A site built mostly from loops and exposed strands asks a binder to satisfy backbone polar groups while accommodating both hydrophobic and charged side chains. The target, a JAB domain-containing protein from unclassified Candidatus Bathyarchaeota, presented such a surface to a nanobody. All structures and outcomes described here were predicted by a model, and none was measured experimentally.

Target sequence: MEVLVDRGLLEEMLAFAKERHPKEAVMLLRGSVDREAITIKDYLFPPFATTNSISASYPIHMLPIDFSIVGSAHSHPSGSLEQSTQDIHNIYGRISLLMAYPYGLGDVVAYNKQAERLVIRVTG

Starting nanobody: QVQLVESGGGVVQAGGSLRLSCAASGSTSSINSMAWYRQAPGNVRRLVAAIRIRTGDTNYEDSVRGRFTISRDNAENTVSLQMNSLKPEDTAIYYCNVRLIDGEEIGGDFSWGQGTQVTVSS

Backbone model:
């Protein structure tokens, strides 16, 4: 199982993480899943991360059901590509993408729900 | 596969200098960047400095900017960290790290070296 992503899309996500630095960036990943790959086709921002004081348990229930969401992405201003304990317990969807300072193409890693690294193939 | 060996650590007085070296061996043609991280006791590893091999672009943690210089020598596969004006808060184990891009594939190996201790006494 590998992760497919367009080069331009990945560079846009990395640019956003760089702009937010040293604050964390958080995104939901929209895409598709087949037997061989998870394809990331778009990203969007979680609706409750920026504007709402609803408790953490409420944001999940407030999200629309969207079967095209395949995972999430967040940034590590520390530069670490390793998942924290909190990262492991908070995986949303099938994959978690980590973008680490200094946010170049080589500063990205994907994990599945078992905290196993996935190969990322950059297309385009 | 890339193997990393750090050297150059030691004990130094505050205000002193040290130069760390990291030699990479093995399948080094895919190295995209090389970096130094440090870990003080009870803390996570944090980026100190990074250099992108193709462009030479460097990035530094704010607390070391202007005092530390990361460089790669012309023989490639070796990165150095010149640490000047050392402070006691720079005391940590320093680790070398590489990041690989192999064609269109990323998220590969980000293995660590064994680390080298730097101790700055006041």
């Amino acid at each position: 199982m590998e992760v497919l992503v367009d080069r331009g899309l990945l560079e846009e996500m990395l640019a956003f993480a760089k702009e937010r630095h040293p604050k964390e960036a958080v995104m939901l990943l929209r895409g598709s899943v087949d037997r061989e790959a998870i394809t990331i086709k778009d990203y969007l921002f979680p609706p409750f991360a920026t504007t709402n004081s609803i408790s953490a348990s409420y944001p999940i229930h407030m999200l629309p059901i969207d079967f095209s969401i395949v995972g999430s992405a967040h940034s590590h201003p520390s530069g670490s590509l390793e998942q924290s304990t909190q990262d492991i317990h908070n995986i949303y969807g099938r994959i978690s993408l980590l973008m680490a300072y200094p946010y170049g193409l080589g500063d990205v890693v994907a994990y599945n729900k078992q905290a196993e690294r996935l190969v990322i193939r950059v297309t385009g | 596969q890339v193997q990393l060996v750090e050297s150059g650590g030691g004990v130094v007085q505050a205000g002193g200098s040290l130069r760390l070296s990291c030699a990479a061996s093995g399948s080094t043609s895919s190295i995209n960047s090389m970096a130094w991280y440090r870990q003080a006791p009870g803390n996570v590893r944090r980026l100190v400095a990074a250099i992108r091999i193709r462009t030479g672009d460097t990035n530094y943690e704010d607390s070391v900017r202007g005092r530390f210089t990361i460089s790669r020598d012309n023989a490639e596969n070796t990165v150095s960290l010149q640490m000047n004006s050392l402070k006691p808060e720079d005391t940590a184990i320093y680790y070398c790290n590489v990041r690989l891009i192999d064609g269109e594939e990323i998220g590969g190996d980000f293995s660590w070296g064994q680390g080298t201790q730097v101790t700055v006494s006041s």

Residues were numbered sequentially along each chain, without an antibody numbering scheme. In the starting model, the binder's framework residues Y37, R46, L47 and Y60 met target S78, G79 and Y101, while CDR3 reached from target L81 and D107 to the strand at I120 to V122. Each mutant was made from, and compared with, the incumbent, meaning the best design up to that point.

## Mutant 1: R99Y, G108F

The CDR3 mutations R99Y and G108F together scored below the starting design. Binder R99 had formed a salt bridge with target D107 and a hydrogen bond to the target's G79 backbone, while binder G108 had only grazed target R117. The mutant could not be placed reliably, and the effects of lost charge and added bulk could not be separated.

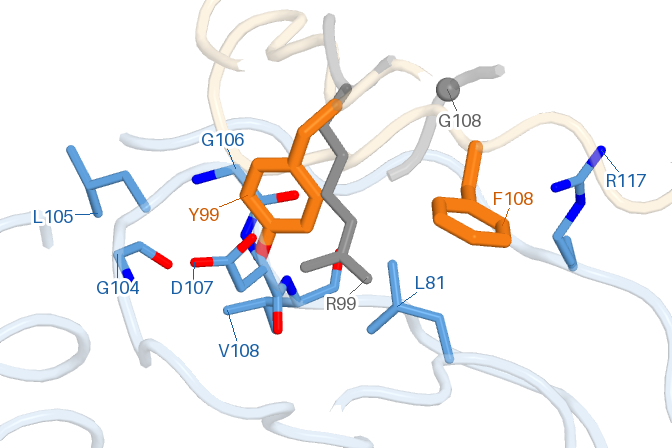
R99Y and G108F are overlaid on the earlier pose near target L81, D107 and R117, with old side chains gray, new ones orange and target residues blue. The close-ups each come from a single predicted structure, whose polar contacts are dashed; the text follows the consensus of the predictions, so the two can differ.

## Mutant 2: R52Y

R52Y, in CDR2, outperformed the starting design in silico and became the incumbent. The arginine had scarcely reached target G104. Tyrosine lay against target P102 and G104 and hydrogen-bonded to the G104 backbone and to D107. A ring with a polar tip appeared to suit this loop, although binder N59 lost contact with target Y101.

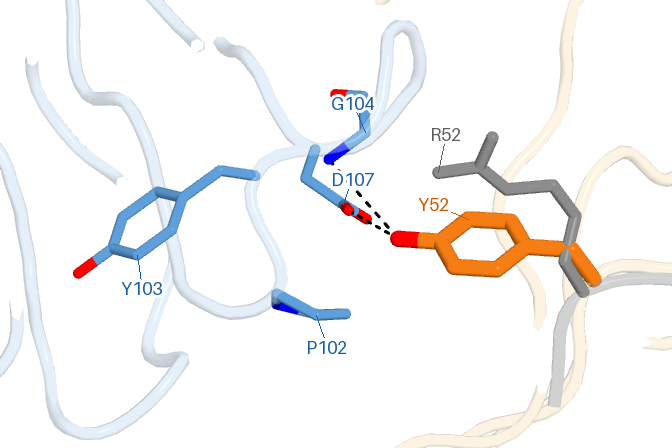
R52Y is shown with target P102, Y103, G104 and D107.

## Mutant 3: I101L

With I101L in CDR3, the design scored below the incumbent. Isoleucine had rested on target L105 and G106, whereas leucine only brushed L105, and binder R99 lost its hydrogen bond to target G79. Because the two side chains are isomers, the position of the branch probably mattered.

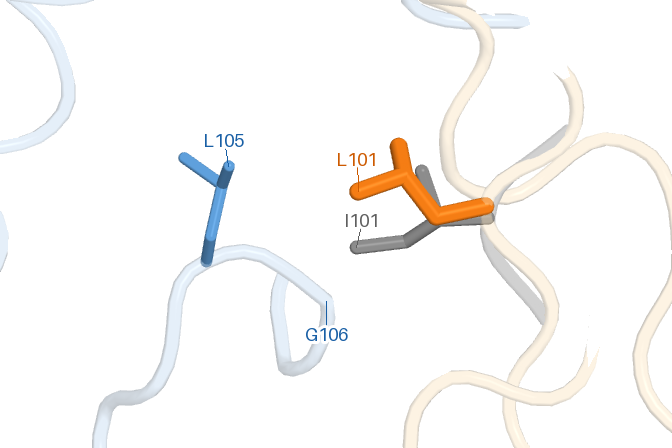
I101L is shown beside target L105 and G106.

## Mutant 4: R99Y

On its own, R99Y scored far below the incumbent, and no dependable binding mode emerged. Tyrosine could not reproduce the arginine's salt bridge to target D107, and its rigid ring may have fitted poorly beside target G79 and L81.

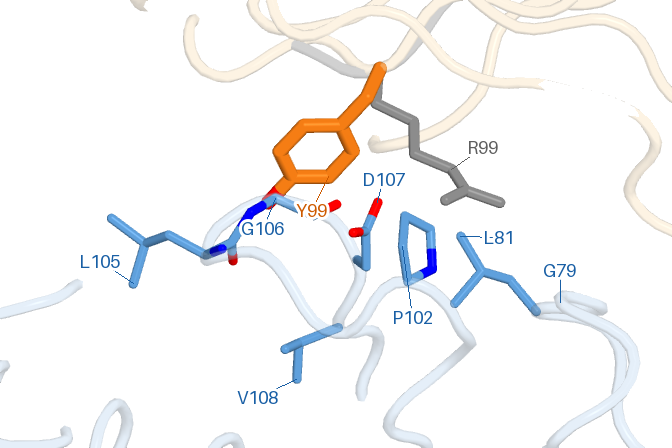
R99Y is laid onto the earlier pose near target G79, L81 and D107.

## Mutant 5: E104A

The CDR3 mutation E104A underperformed the incumbent in silico. Alanine kept the main-chain hydrogen bond with target V122, so the contacts did not explain the decline. Removing a negative charge near target R121 was one possible cause.

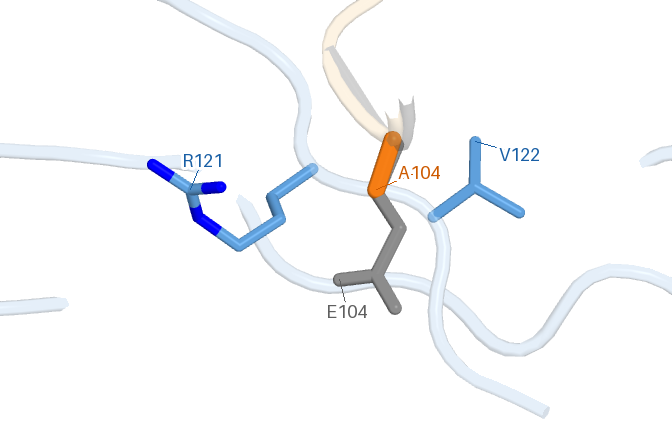
E104A is shown with target R121 and V122.

## Mutant 6: N59W

N59W, in CDR2, scored far below the incumbent. The small asparagine had sat against target P102, but with tryptophan the model found no convincing complex. The indole may have been too large for the space beside this loop.

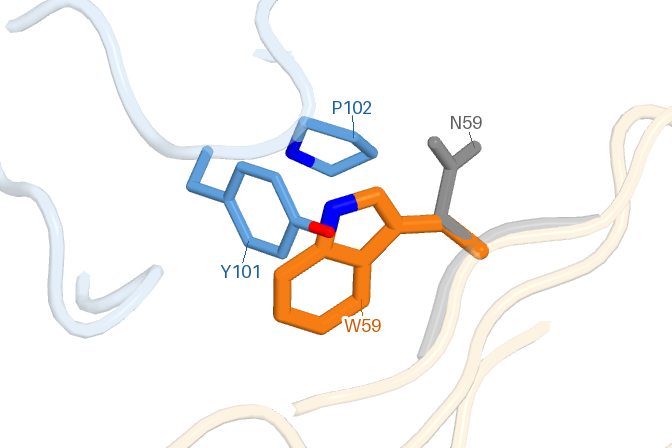
N59W is superimposed on the earlier pose beside target Y101 and P102.

## Mutant 7: R99N

The R99N mutant underperformed the incumbent in silico by a wide margin, and its placement was uncertain. Asparagine is polar but short and neutral. Together with the tyrosine result, this suggested that engaging target G79 and D107 took both the reach and the charge of arginine.

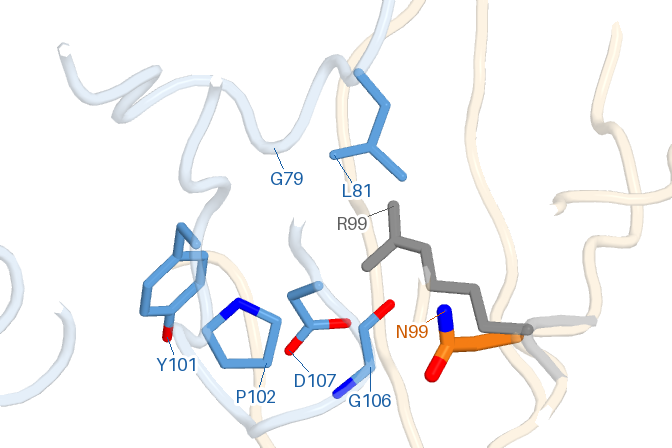
R99N is overlaid on the earlier pose near target G79, L81 and D107.

## Mutant 8: R54K, E104D, I106V

Combining R54K, E104D and I106V gave a design that scored above the incumbent, and all three were carried forward. In CDR3, D104 gained a salt bridge to target R121 and kept its backbone bond to target V122. Binder V106 retained the contacts with target I120 and V122 and added L105 and V108, while binder F110 lost target V109. CDR2 position 54 made no lasting contact before or after. The CDR3 mutations were thus the likelier contributors, though neither was isolated.

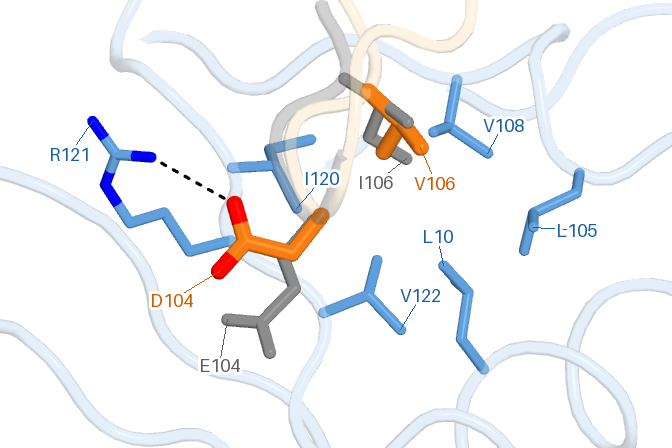
E104D and I106V are shown with target L105, V108, I120, R121 and V122.

## Mutant 9: Y52W

Y52W scored far below the new incumbent and left the binding geometry unresolved. Tryptophan is aromatic but larger than tyrosine and has no hydroxyl, so it probably could not preserve the hydrogen bonds to target G104 and D107.

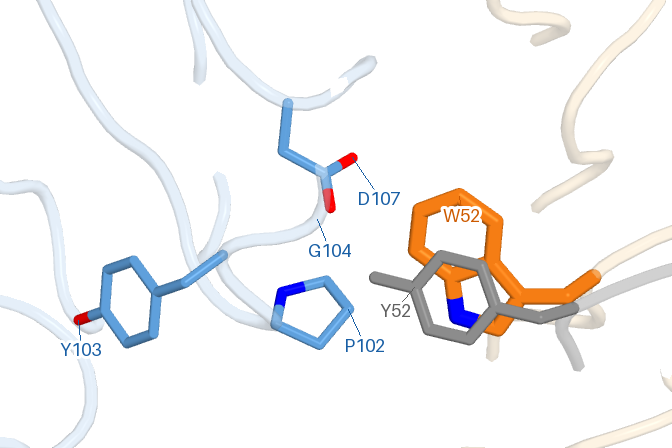
Y52W is shown beside target P102, G104 and D107.

## Mutant 10: Y52T, L100H

Y52T paired with L100H also fell far below the incumbent, with no trustworthy pose. Threonine was probably too short to replace the tyrosine on target P102 and G104. Binder L100 had made no consistent target contact, but an effect of histidine on CDR3 shape could not be excluded.

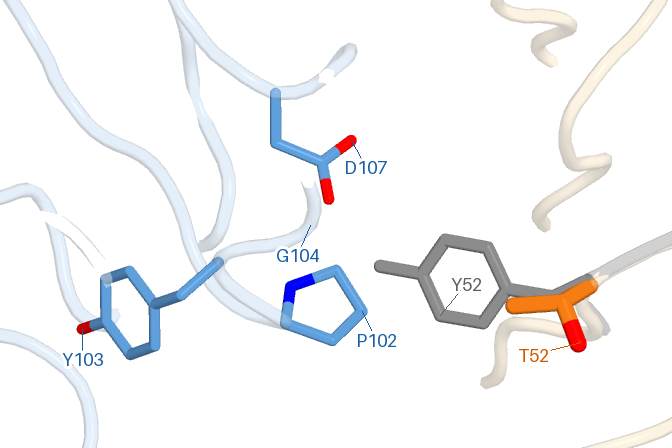
Y52T is laid onto the earlier pose near target P102, G104 and D107.

## Mutant 11: T58A, F110Q

T58A with F110Q scored far above the incumbent and replaced it. CDR2 position 58 had no stable target contact in either form. In CDR3, phenylalanine had leaned on target L81, which glutamine only skimmed. Binder G108 gained a main-chain hydrogen bond with target V108, while binder R99 lost packing against target D107, keeping the salt bridge, and binder V106 lost target L105. CDR3 may have settled into better backbone pairing, but neither mutation could be credited alone.

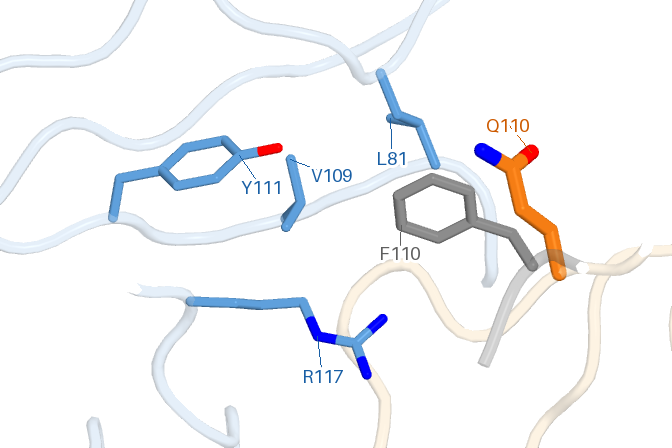
F110Q is shown with target L81, V109, Y111 and R117.

## Mutant 12: D104H

D104H greatly underperformed the incumbent in silico and yielded no reliable complex. Aspartate had paired with target R121 while its backbone bonded to target V122. A mostly neutral histidine would forfeit that salt bridge, and both this result and E104A were consistent with a preference for an acid here.

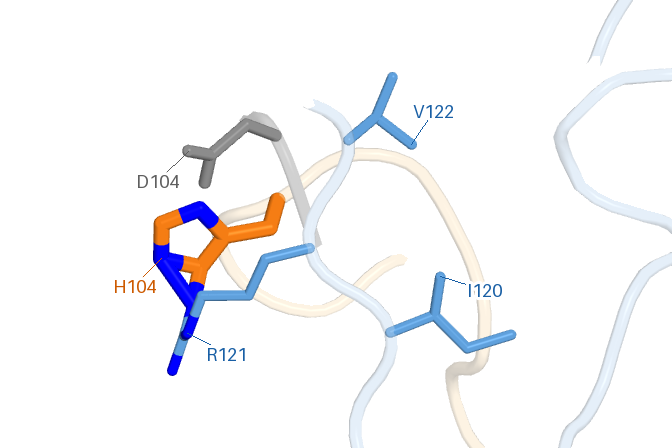
D104H is shown beside target I120, R121 and V122.

## Mutant 13: I101D

Introducing I101D put the design far below the incumbent, and the model could not settle on an arrangement. Isoleucine had covered target L105 and G106, where a carboxylate would probably be costly to strip of water.

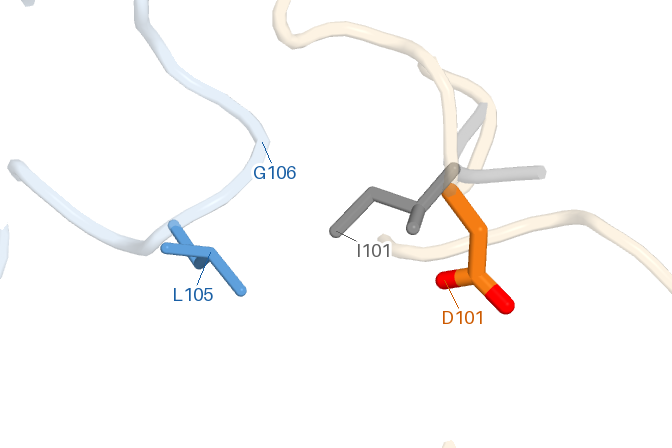
I101D is overlaid on the earlier pose beside target L105 and G106.

## Mutant 14: S30G, V106I, Q110E

The combination of S30G, V106I and Q110E scored about level with the incumbent and was not retained. Binder E110 formed a salt bridge with target R117 but lay near the like charge of target E82, effects that may have offset each other. Binder I106 lacked the valine's contact with target V108, and binder D104 lost packing against target R121. CDR1 position 30 had no persistent contact either way.

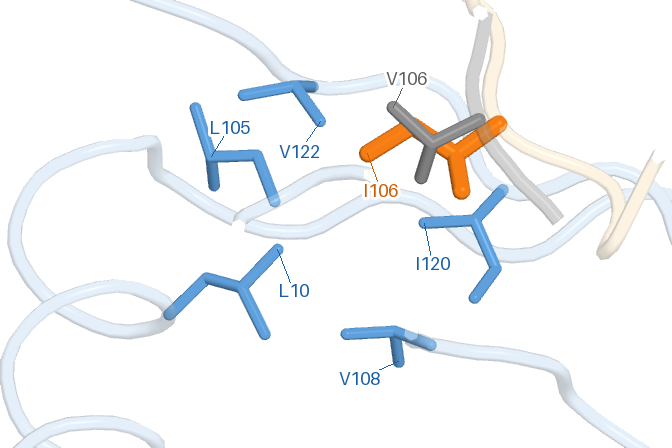
V106I is shown with target L105, V108, I120 and V122.

## Mutant 15: G107D

G107D, in CDR3, scored far below the incumbent, and its orientation on the target was undetermined. The glycine backbone had hydrogen-bonded to target R117. Although an acid might be expected to attract that arginine, the added side chain may have crowded the interface or disfavored a conformation accessible to glycine.

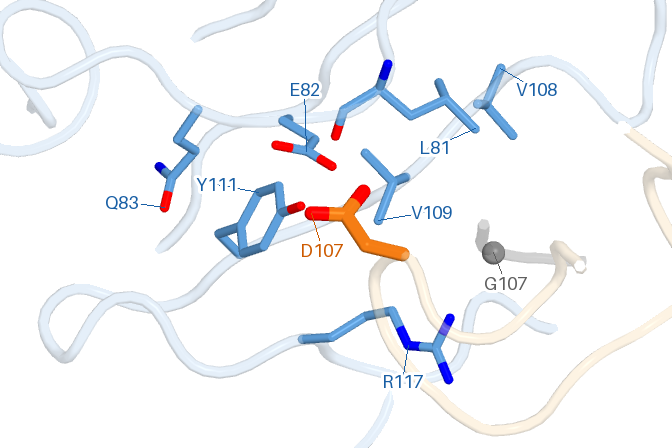
G107D is superimposed on the earlier pose near target L81, E82, V108 and R117.

## Mutant 16: S30G, V106I

S30G and V106I, without Q110E, roughly matched the incumbent, which stayed in place. Binder position 30 again made no regular contact. Binder I106 touched target L105 and V122 and kept its backbone bond to target I120. Binder D104 lost packing against target R121, and binder G108 lost its bond to target V108, which suggested that this bond alone did not explain the gain in mutant 11.

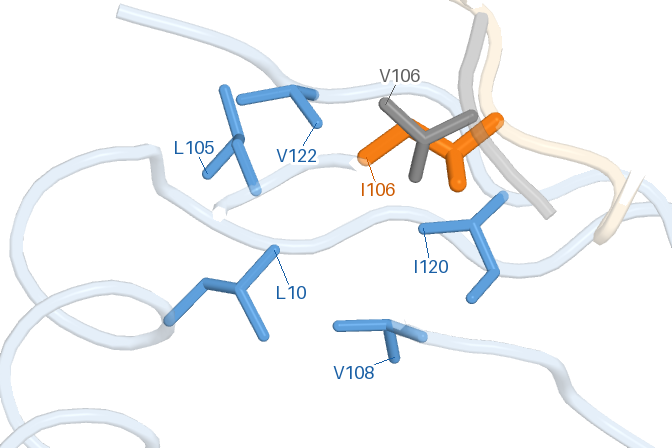
V106I is shown among target L10, L105, V108, I120 and V122.

## Mutant 17: S33T, N59R, R99S

Together, S33T, N59R and R99S heavily underperformed the incumbent in silico and gave no credible pose. Binder S33, in CDR1, had lightly touched target D107, and binder N59 had contacted target P102. Loss of the R99 salt bridge was a plausible cause, given the earlier replacements, but the other mutations may have contributed.

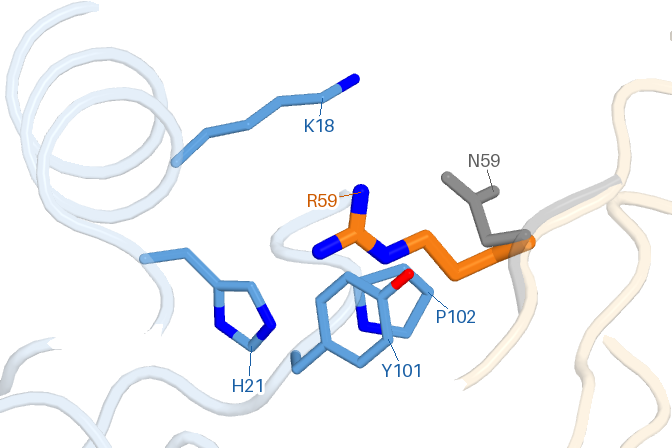
N59R is laid onto the earlier pose near target K18, H21, Y101 and P102.

## The final design and the target's preferences

Mutant 11 was the best design overall. It carried R52Y, R54K, T58A, E104D, I106V and F110Q, scored far above the start and had a confidently predicted interface.

Final sequence: QVQLVESGGGVVQAGGSLRLSCAASGSTSSINSMAWYRQAPGNVRRLVAAIYIKTGDANYEDSVRGRFTISRDNAENTVSLQMNSLKPEDTAIYYCNVRLIDGDEVGGDQSWGQGTQVTVSS

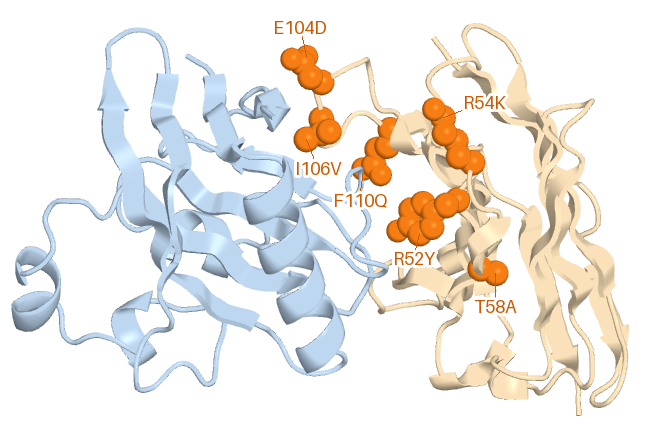
The final complex is shown with the target pale blue, the binder pale orange and the side chains that differ from the start as orange spheres.

Against the target's loops, the predictions favored tyrosine at binder position 52 and arginine at 99, both engaging target D107, with a branched, nonpolar isoleucine at 101 over target L105 and G106. The compact binder N59 adjoined target P102. Framework residues Y37, R46, L47 and Y60 kept their contacts, but were never varied.

Along the target's strands, the predictions favored backbone pairing by CDR3. This went with an acid at binder position 104, which joined the unvaried E105 at target R121, valine or isoleucine at binder 106, and glycine at binder 107. Position 110 did not need an aromatic ring, and glutamine and glutamate fared similarly there.

The predictions argued against replacing binder R99, placing tryptophan at 52 or 59, putting leucine or aspartate at 101, removing the acid at 104 or adding one at 107.